# Substitutions in a nanobody against a nuclear transport factor 2 family protein

The target is a nuclear transport factor 2 family protein from Nocardioides ochotonae.

Target sequence: MAVTPERIRAVVEQYVELIGRGDADEIAGLYADGASLEDPVGREPLTGREQIRKFYANLAGADISTRLFEVRICGNEAVFHFEVATRAGDASYTVAPIDLMSFDEQGRITSMRAFWSQTDMKVS

Starting nanobody, numbered sequentially along the chain: QVQLQESGGGLVQAGGSLRLSCAVSGITAEDAETYWYRQAPGKQRELVAIILFYDITGYADSAKGRFTISRDNTKNTVYLQMDNLKPEDTAVYYCNAFKDNVEYWGQGTQVTVSS

This is the structural model for those sequences.
Amino acid sequence: MAVTPERIRAVVEQYVELIGRGDADEIAGLYADGASLEDPVGREPLTGREQIRKFYANLAGADISTRLFEVRICGNEAVFHFEVATRAGDASYTVAPIDLMSFDEQGRITSMRAFWSQTDMKVS
Amino acid sequence: QVQLQESGGGLVQAGGSLRLSCAVSGITAEDAETYWYRQAPGKQRELVAIILFYDITGYADSAKGRFTISRDNTKNTVYLQMDNLKPEDTAVYYCNAFKDNVEYWGQGTQVTVSS
């Protein structure tokens, strides 16, 4: 059975919320076991839930807020635009990537590609 | 245990260049977020540049196009290359690292840009 658009939207919303909490285990739990992550697009992709968990562990200790702007869902894929504002110690920076996710029939993320570059980062 | 030591400051003429170094000990710089700040007399300390995990970099508007942050993992050192320096860049420059919810500061290095 194909994954529903409602389920995909729920996972996208959950992903954005979990980024704001910085819980690497919960974020990695959204991914399929053999999933890939390319963030930003152009960097060597990470594969597998353990590498993905380590990537998100870099959010630990930071004060993160997120805001979902827009989601489009077609078939088993979603494209969405959201904002991540981070305060780490005295530093503050914001990126609003556009992500492309693919999903399996169980609603697990099989591929994530985040479109952004350093010119998109606001530093203050 | 963790120490950040800035160096490379000094006096330079407007239009000139300097490279600041932040030697990191006690932690692996590649595993930390590293920031360059500056503070001119009587002004608030301001963020200039950041280098994050996976060599992701960012710059304040005042630094874009003129300053470049980088890291040499073999020397555990973070650099700030400053080109086309202006008198307004005169400040004490501080290195800062953030790892595991702990923030570390260097002592600062003076940069003075003469007109």

All structures and effects on binding are computed rather than measured.

## Design 1

Q: Is the E33R and L52W variant predicted to bind worse than the starting baseline?

A: Yes, far worse. In the baseline, binder E33 hydrogen-bonds to target Y93, and binder L52 rests against the same tyrosine. The variant cannot be placed reliably, so crowding by the two larger side chains is only a possible cause.

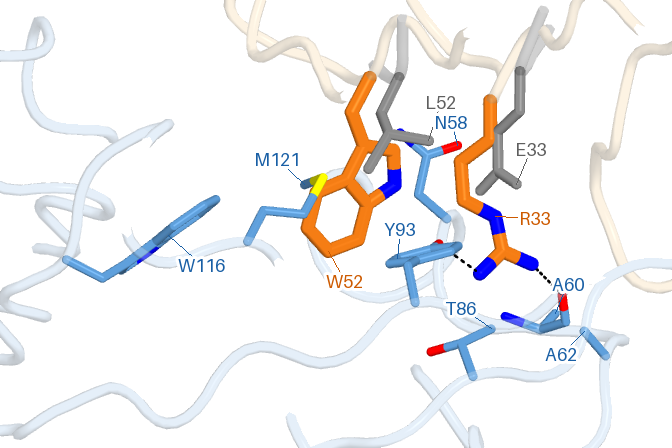
E33R and L52W near target Y93, with old side chains in gray, new ones in orange and target residues in blue. Dashes in these pictures mark polar contacts in a single prediction; a bond that most other predictions lack is treated as absent in the text.

## Design 2

Q: If the binder carries I56H and G58N, does its predicted binding get stronger?

A: No, it weakens sharply. In the baseline, binder I56 lies against target W116, while binder G58 grazes target M121 and V123. The variant's position is uncertain, but two polar side chains may suit this hydrophobic patch poorly.

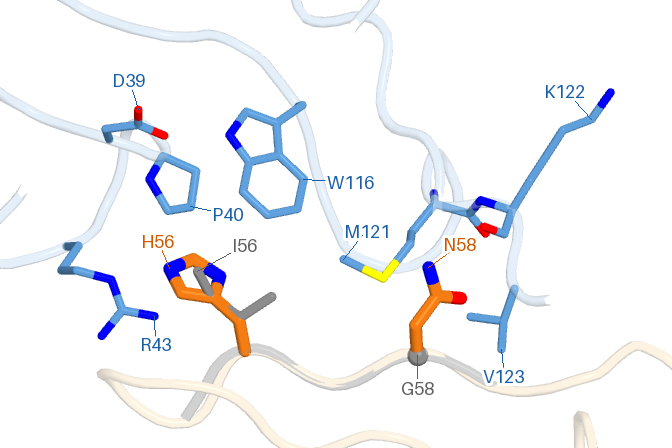
I56H and G58N laid onto the baseline's pose, near target W116, M121 and V123.

## Design 3

Q: Do Y54F and D100S make this a better predicted binder?

A: No, a worse one. Binder F54 still meets target R43 and F55, but it lacks the tyrosine's hydroxyl and loses its backbone hydrogen bond to R43. Binder position 100 has no lasting contact before or after, which points toward Y54F without isolating it.

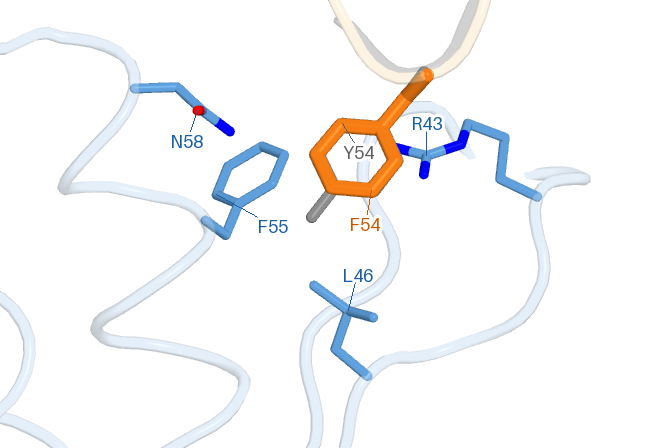
Y54F beside target R43, L46 and F55.

## Design 4

Q: Is the E33N and T57I variant expected to bind worse than the baseline?

A: No, it binds better in the prediction and becomes the baseline. Hydrogen bonds from binder E33 to target Y93 and from binder T57 to target Q118 give way to glancing contacts, while binder Y59 now leans on Q118. Those bonds may have contributed little, since polar groups must shed water to form them.

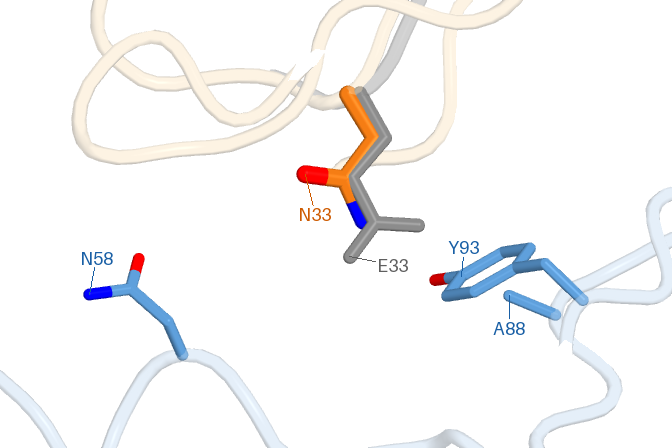
E33N near target N58, A88 and Y93.

## Design 5

Q: With Y54Q and N101K, does modelled binding get stronger?

A: No, it weakens instead. Binder Q54 keeps target R43 and F55 but loses L46, and binder K101 only brushes target G61, where the asparagine sat closely. Contacts with target G89, Q118 and S124 also disappear, suggesting a looser fit overall.

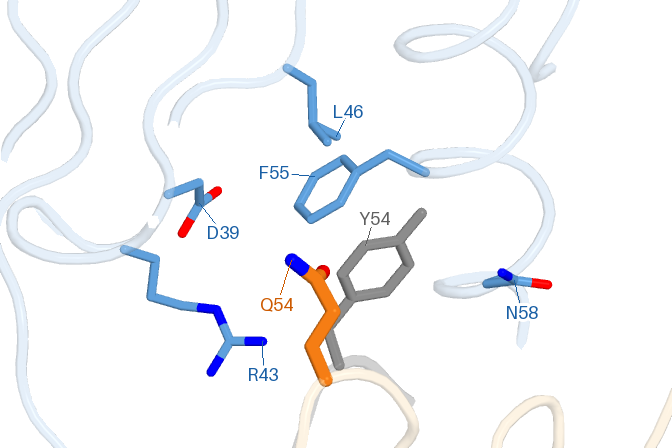
Y54Q with target R43, L46 and F55.

## Design 6

Q: Do Y35W and Y54W make a better binder in the prediction?

A: No, a worse one. Binder W35 reaches target A88 as well as A91, but binder W54 loses target L46 while keeping R43 and F55. Ring shape may matter more than added surface, although either substitution could be responsible.

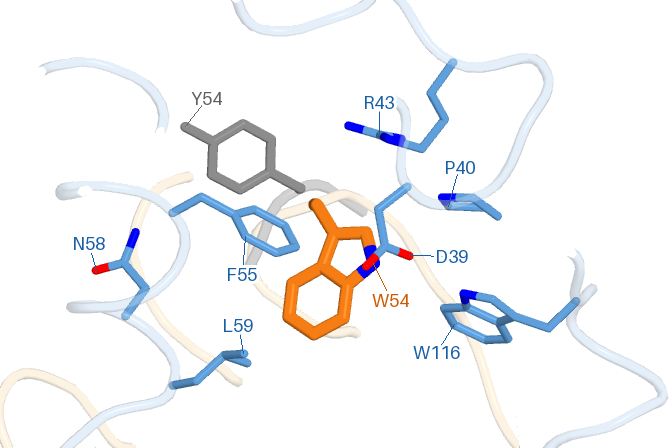
Y54W among target R43, F55 and W116.

## Design 7

Q: Is the I56V and G58S variant a weaker predicted binder than the baseline?

A: Yes, much weaker. Binder V56 still touches target W116. Binder S58 now presses on target M121, which binder I50 no longer meets. Other contacts rearrange, including new hydrogen bonds to target N58 and Y93. As in design 2, there may be little room for a side chain in place of the glycine, but both designs also alter binder I56.

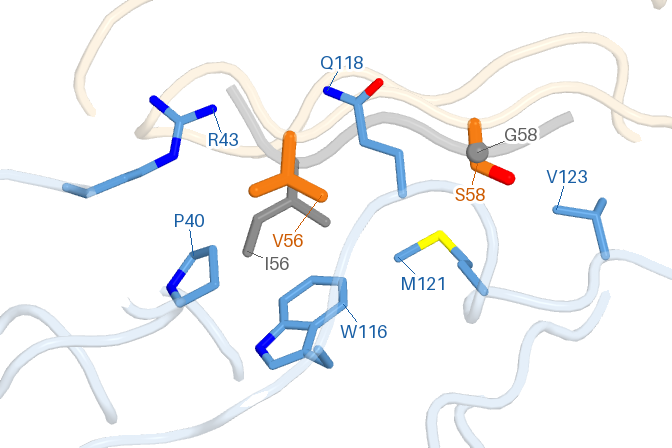
I56V and G58S near target W116, M121 and V123.

## Design 8

Q: If the binder carries I50V and I57Y, is binding expected to strengthen?

A: No, it is expected to weaken. The shorter binder V50 keeps target V123 but loses Y93 and M121. Binder Y57 gains packing and a backbone hydrogen bond with target Q118, while binder Y59 leaves that residue. The lost hydrophobic contact may outweigh the gains.

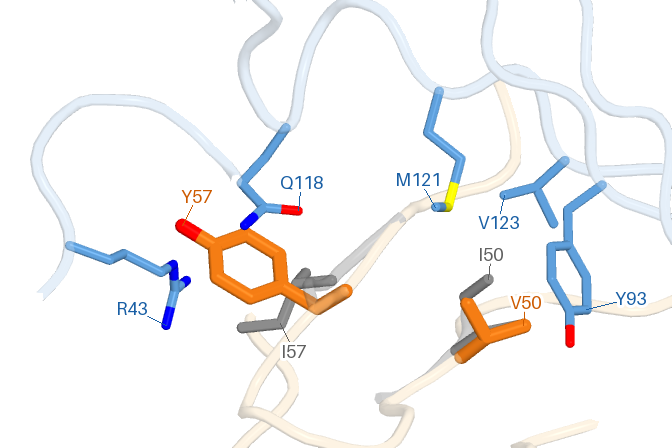
I50V and I57Y with target Y93, Q118, M121 and V123.

## Design 9

Q: Do D100K and E103Q improve predicted binding?

A: Yes, they do, and both join the baseline. Binder E103 holds a negative charge close to target D90. Neutral glutamine removes that likely repulsion and keeps the contact with target G89. Binder K100 makes no stable contact, though it may help by making the loop less negative.

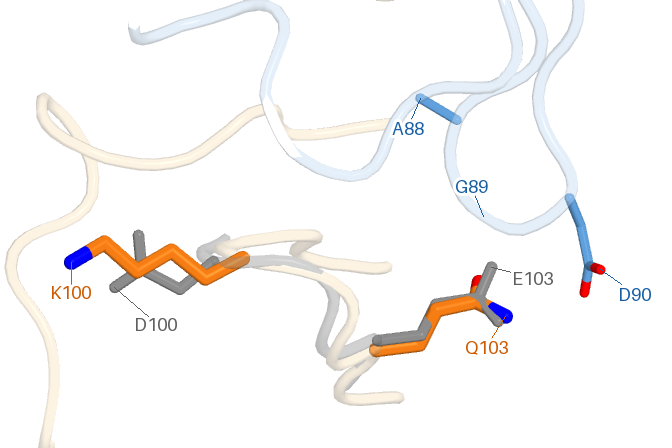
E103Q and D100K with target A88, G89 and D90.

## Design 10

Q: Is the F53P variant predicted to bind worse than the baseline?

A: No, better, and it becomes the baseline. Binder P53 stays against target N58 but gives up F55, and binder Y54 loses its backbone hydrogen bond to target R43. These contacts do not explain the gain. Proline restricts the backbone and may favor a useful loop shape.

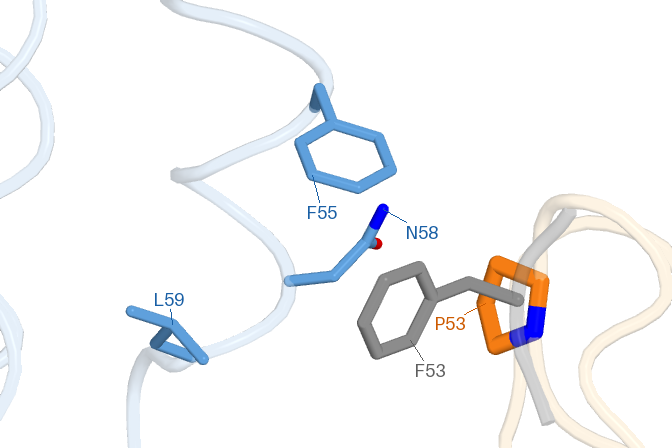
F53P beside target F55, N58 and L59.

## Design 11

Q: If the binder carries Y54L, does computed binding get stronger?

A: No, it weakens. Binder Y54 spans target R43, L46 and F55, whereas leucine lies against only F55. The backbone hydrogen bond to R43 returns, but it apparently cannot replace the ring's broad contact.

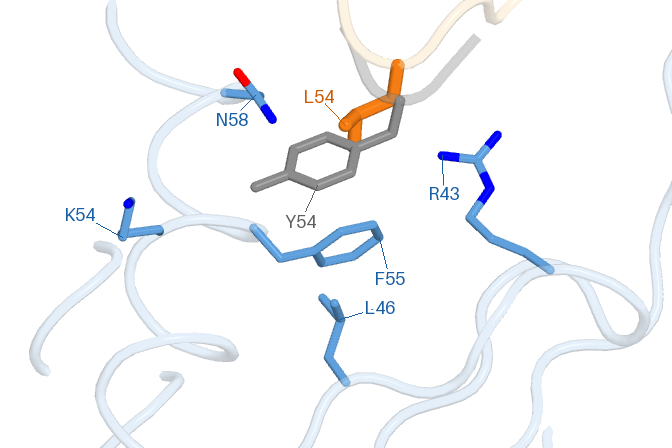
Y54L near target R43, L46 and F55.

## Design 12

Q: Do I57L and F98D make this a better predicted binder?

A: No, a worse one. Binder L57 preserves the contact with target Q118. Binder F98 covers target G61, A88 and G89, but aspartate only skims A88, and binder Q103 loses contacts with target G89 and D90. Losing the ring seems the likelier cause.

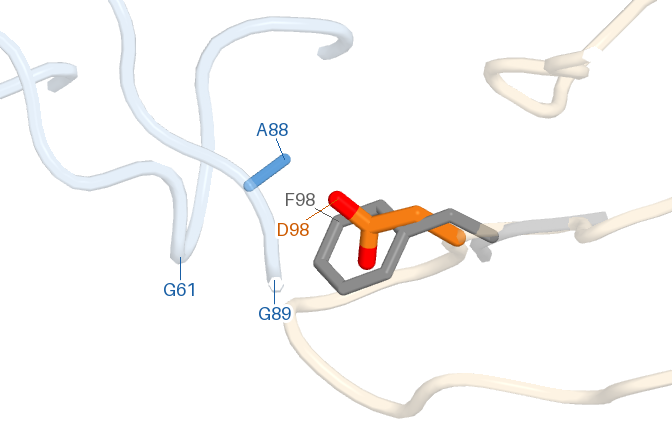
F98D with target G61, A88 and G89.

## Design 13

Q: Is modelled binding worse for the Y54Q and F98V variant than for the baseline?

A: Yes, far worse. Binder Q54 forms a backbone hydrogen bond to target R43 but stops packing against R43 and L46. Binder V98 has no persistent target contact. Removing rings from two separate patches probably weakens both.

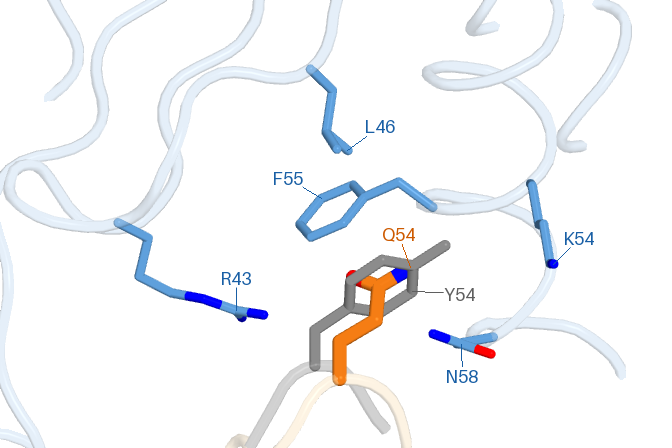
Y54Q beside target R43, L46 and F55.

## Design 14

Q: With Y54V, is binding expected to get stronger?

A: No, it is expected to weaken greatly. Binder V54 touches target R43 and F55 and regains the backbone hydrogen bond, but misses target L46. Valine's short, branched shape may fill the site poorly, though the contacts alone do not explain why it fares worse than leucine.

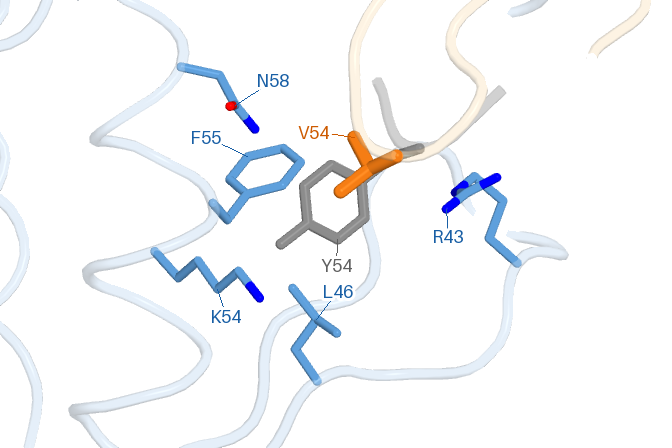
Y54V among target R43, L46 and F55.

## Design 15

Q: Does F98A make a better binder in the prediction?

A: No, a far worse one. Binder A98 loses the ring's contacts with target G61, A88 and G89, and binder Y35 also lets go of A88. Such small target residues leave backbone exposed, and a flat ring probably covers it in a way a methyl group cannot.

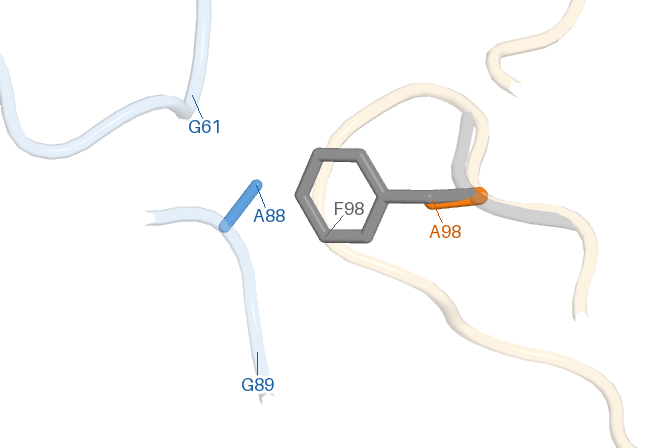
F98A near target G61, A88 and G89.

## Design 16

Q: Is the Y54K variant a weaker predicted binder than the baseline?

A: Yes, much weaker. The binder's lysine makes a backbone hydrogen bond to target R43 but loses all the tyrosine's packing, and its positive charge may be unwelcome near that arginine. New contacts with target Q118 and M121 elsewhere do not appear to compensate.

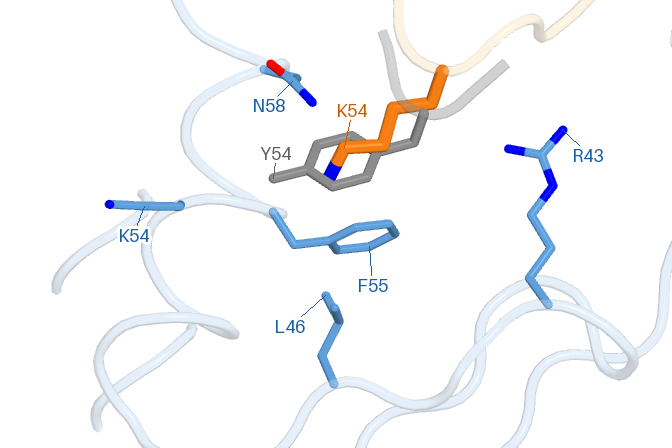
Y54K with target R43, L46 and F55.

## Design 17

Q: If the binder carries Y35K and I57Q, does predicted binding strengthen?

A: No, it falls steeply. Binder K35 keeps target A91 but loses the tyrosine's packing and hydrogen bond with target A88, while binder Y37 and L47 lose contacts with A91. Binder Q57 trades packing against target Q118 for a backbone hydrogen bond. Either loss of packing could contribute.

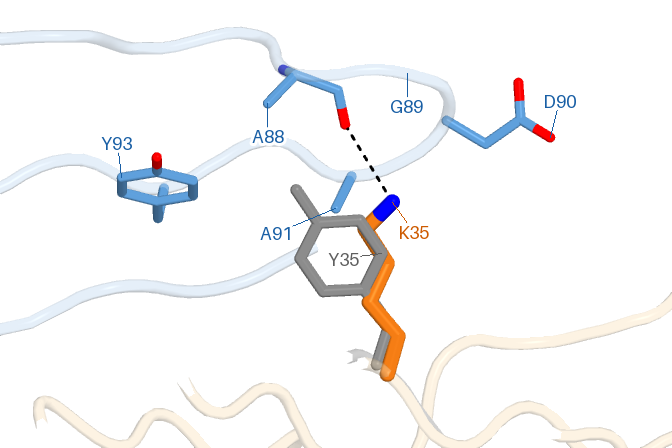
Y35K near target A88, D90 and A91.

## What this target wants from a binder

The best design overall is design 10, which carries E33N, F53P, T57I, D100K and E103Q. It is predicted to bind far better than the start, with a confidently modelled interface.

Final sequence: QVQLQESGGGLVQAGGSLRLSCAVSGITAEDANTYWYRQAPGKQRELVAIILPYDIIGYADSAKGRFTISRDNTKNTVYLQMDNLKPEDTAVYYCNAFKKNVQYWGQGTQVTVSS

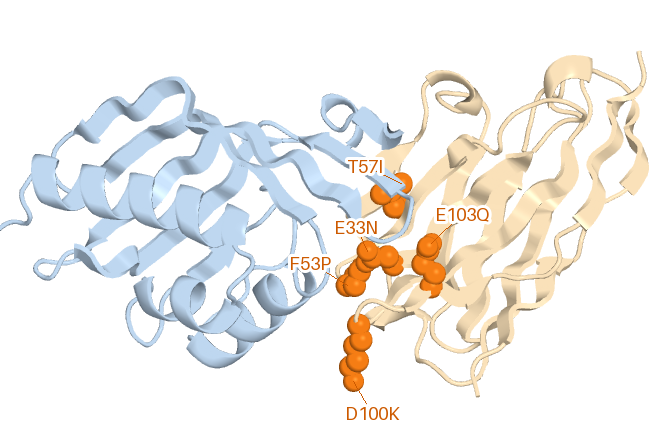
The final complex, with the target in pale blue, the binder in pale orange and side chains that differ from the start as orange spheres.

The predictions most clearly favor two binder rings: Y54 across target R43, L46 and F55, and F98 over target G61, A88 and G89. Every design replacing either fares worse, including those with a single substitution. Proline is favored over phenylalanine at binder position 53, beside target N58.

Paired substitutions give less direct support for keeping binder Y35 against target A88 and A91, aliphatic binder I50, L52 and I56 against target Y93, V123 and W116, and glycine at binder position 58. They also favor binder N33 together with I57, which joins binder Y59 on target Q118, and binder K100 together with a neutral Q103 beside target D90. Binder framework residues Y37 and L47 contact the target around A91 but are never varied.

The predictions argue against shrinking the key rings, placing an acid beside target D90, or giving up broad packing for an extra hydrogen bond.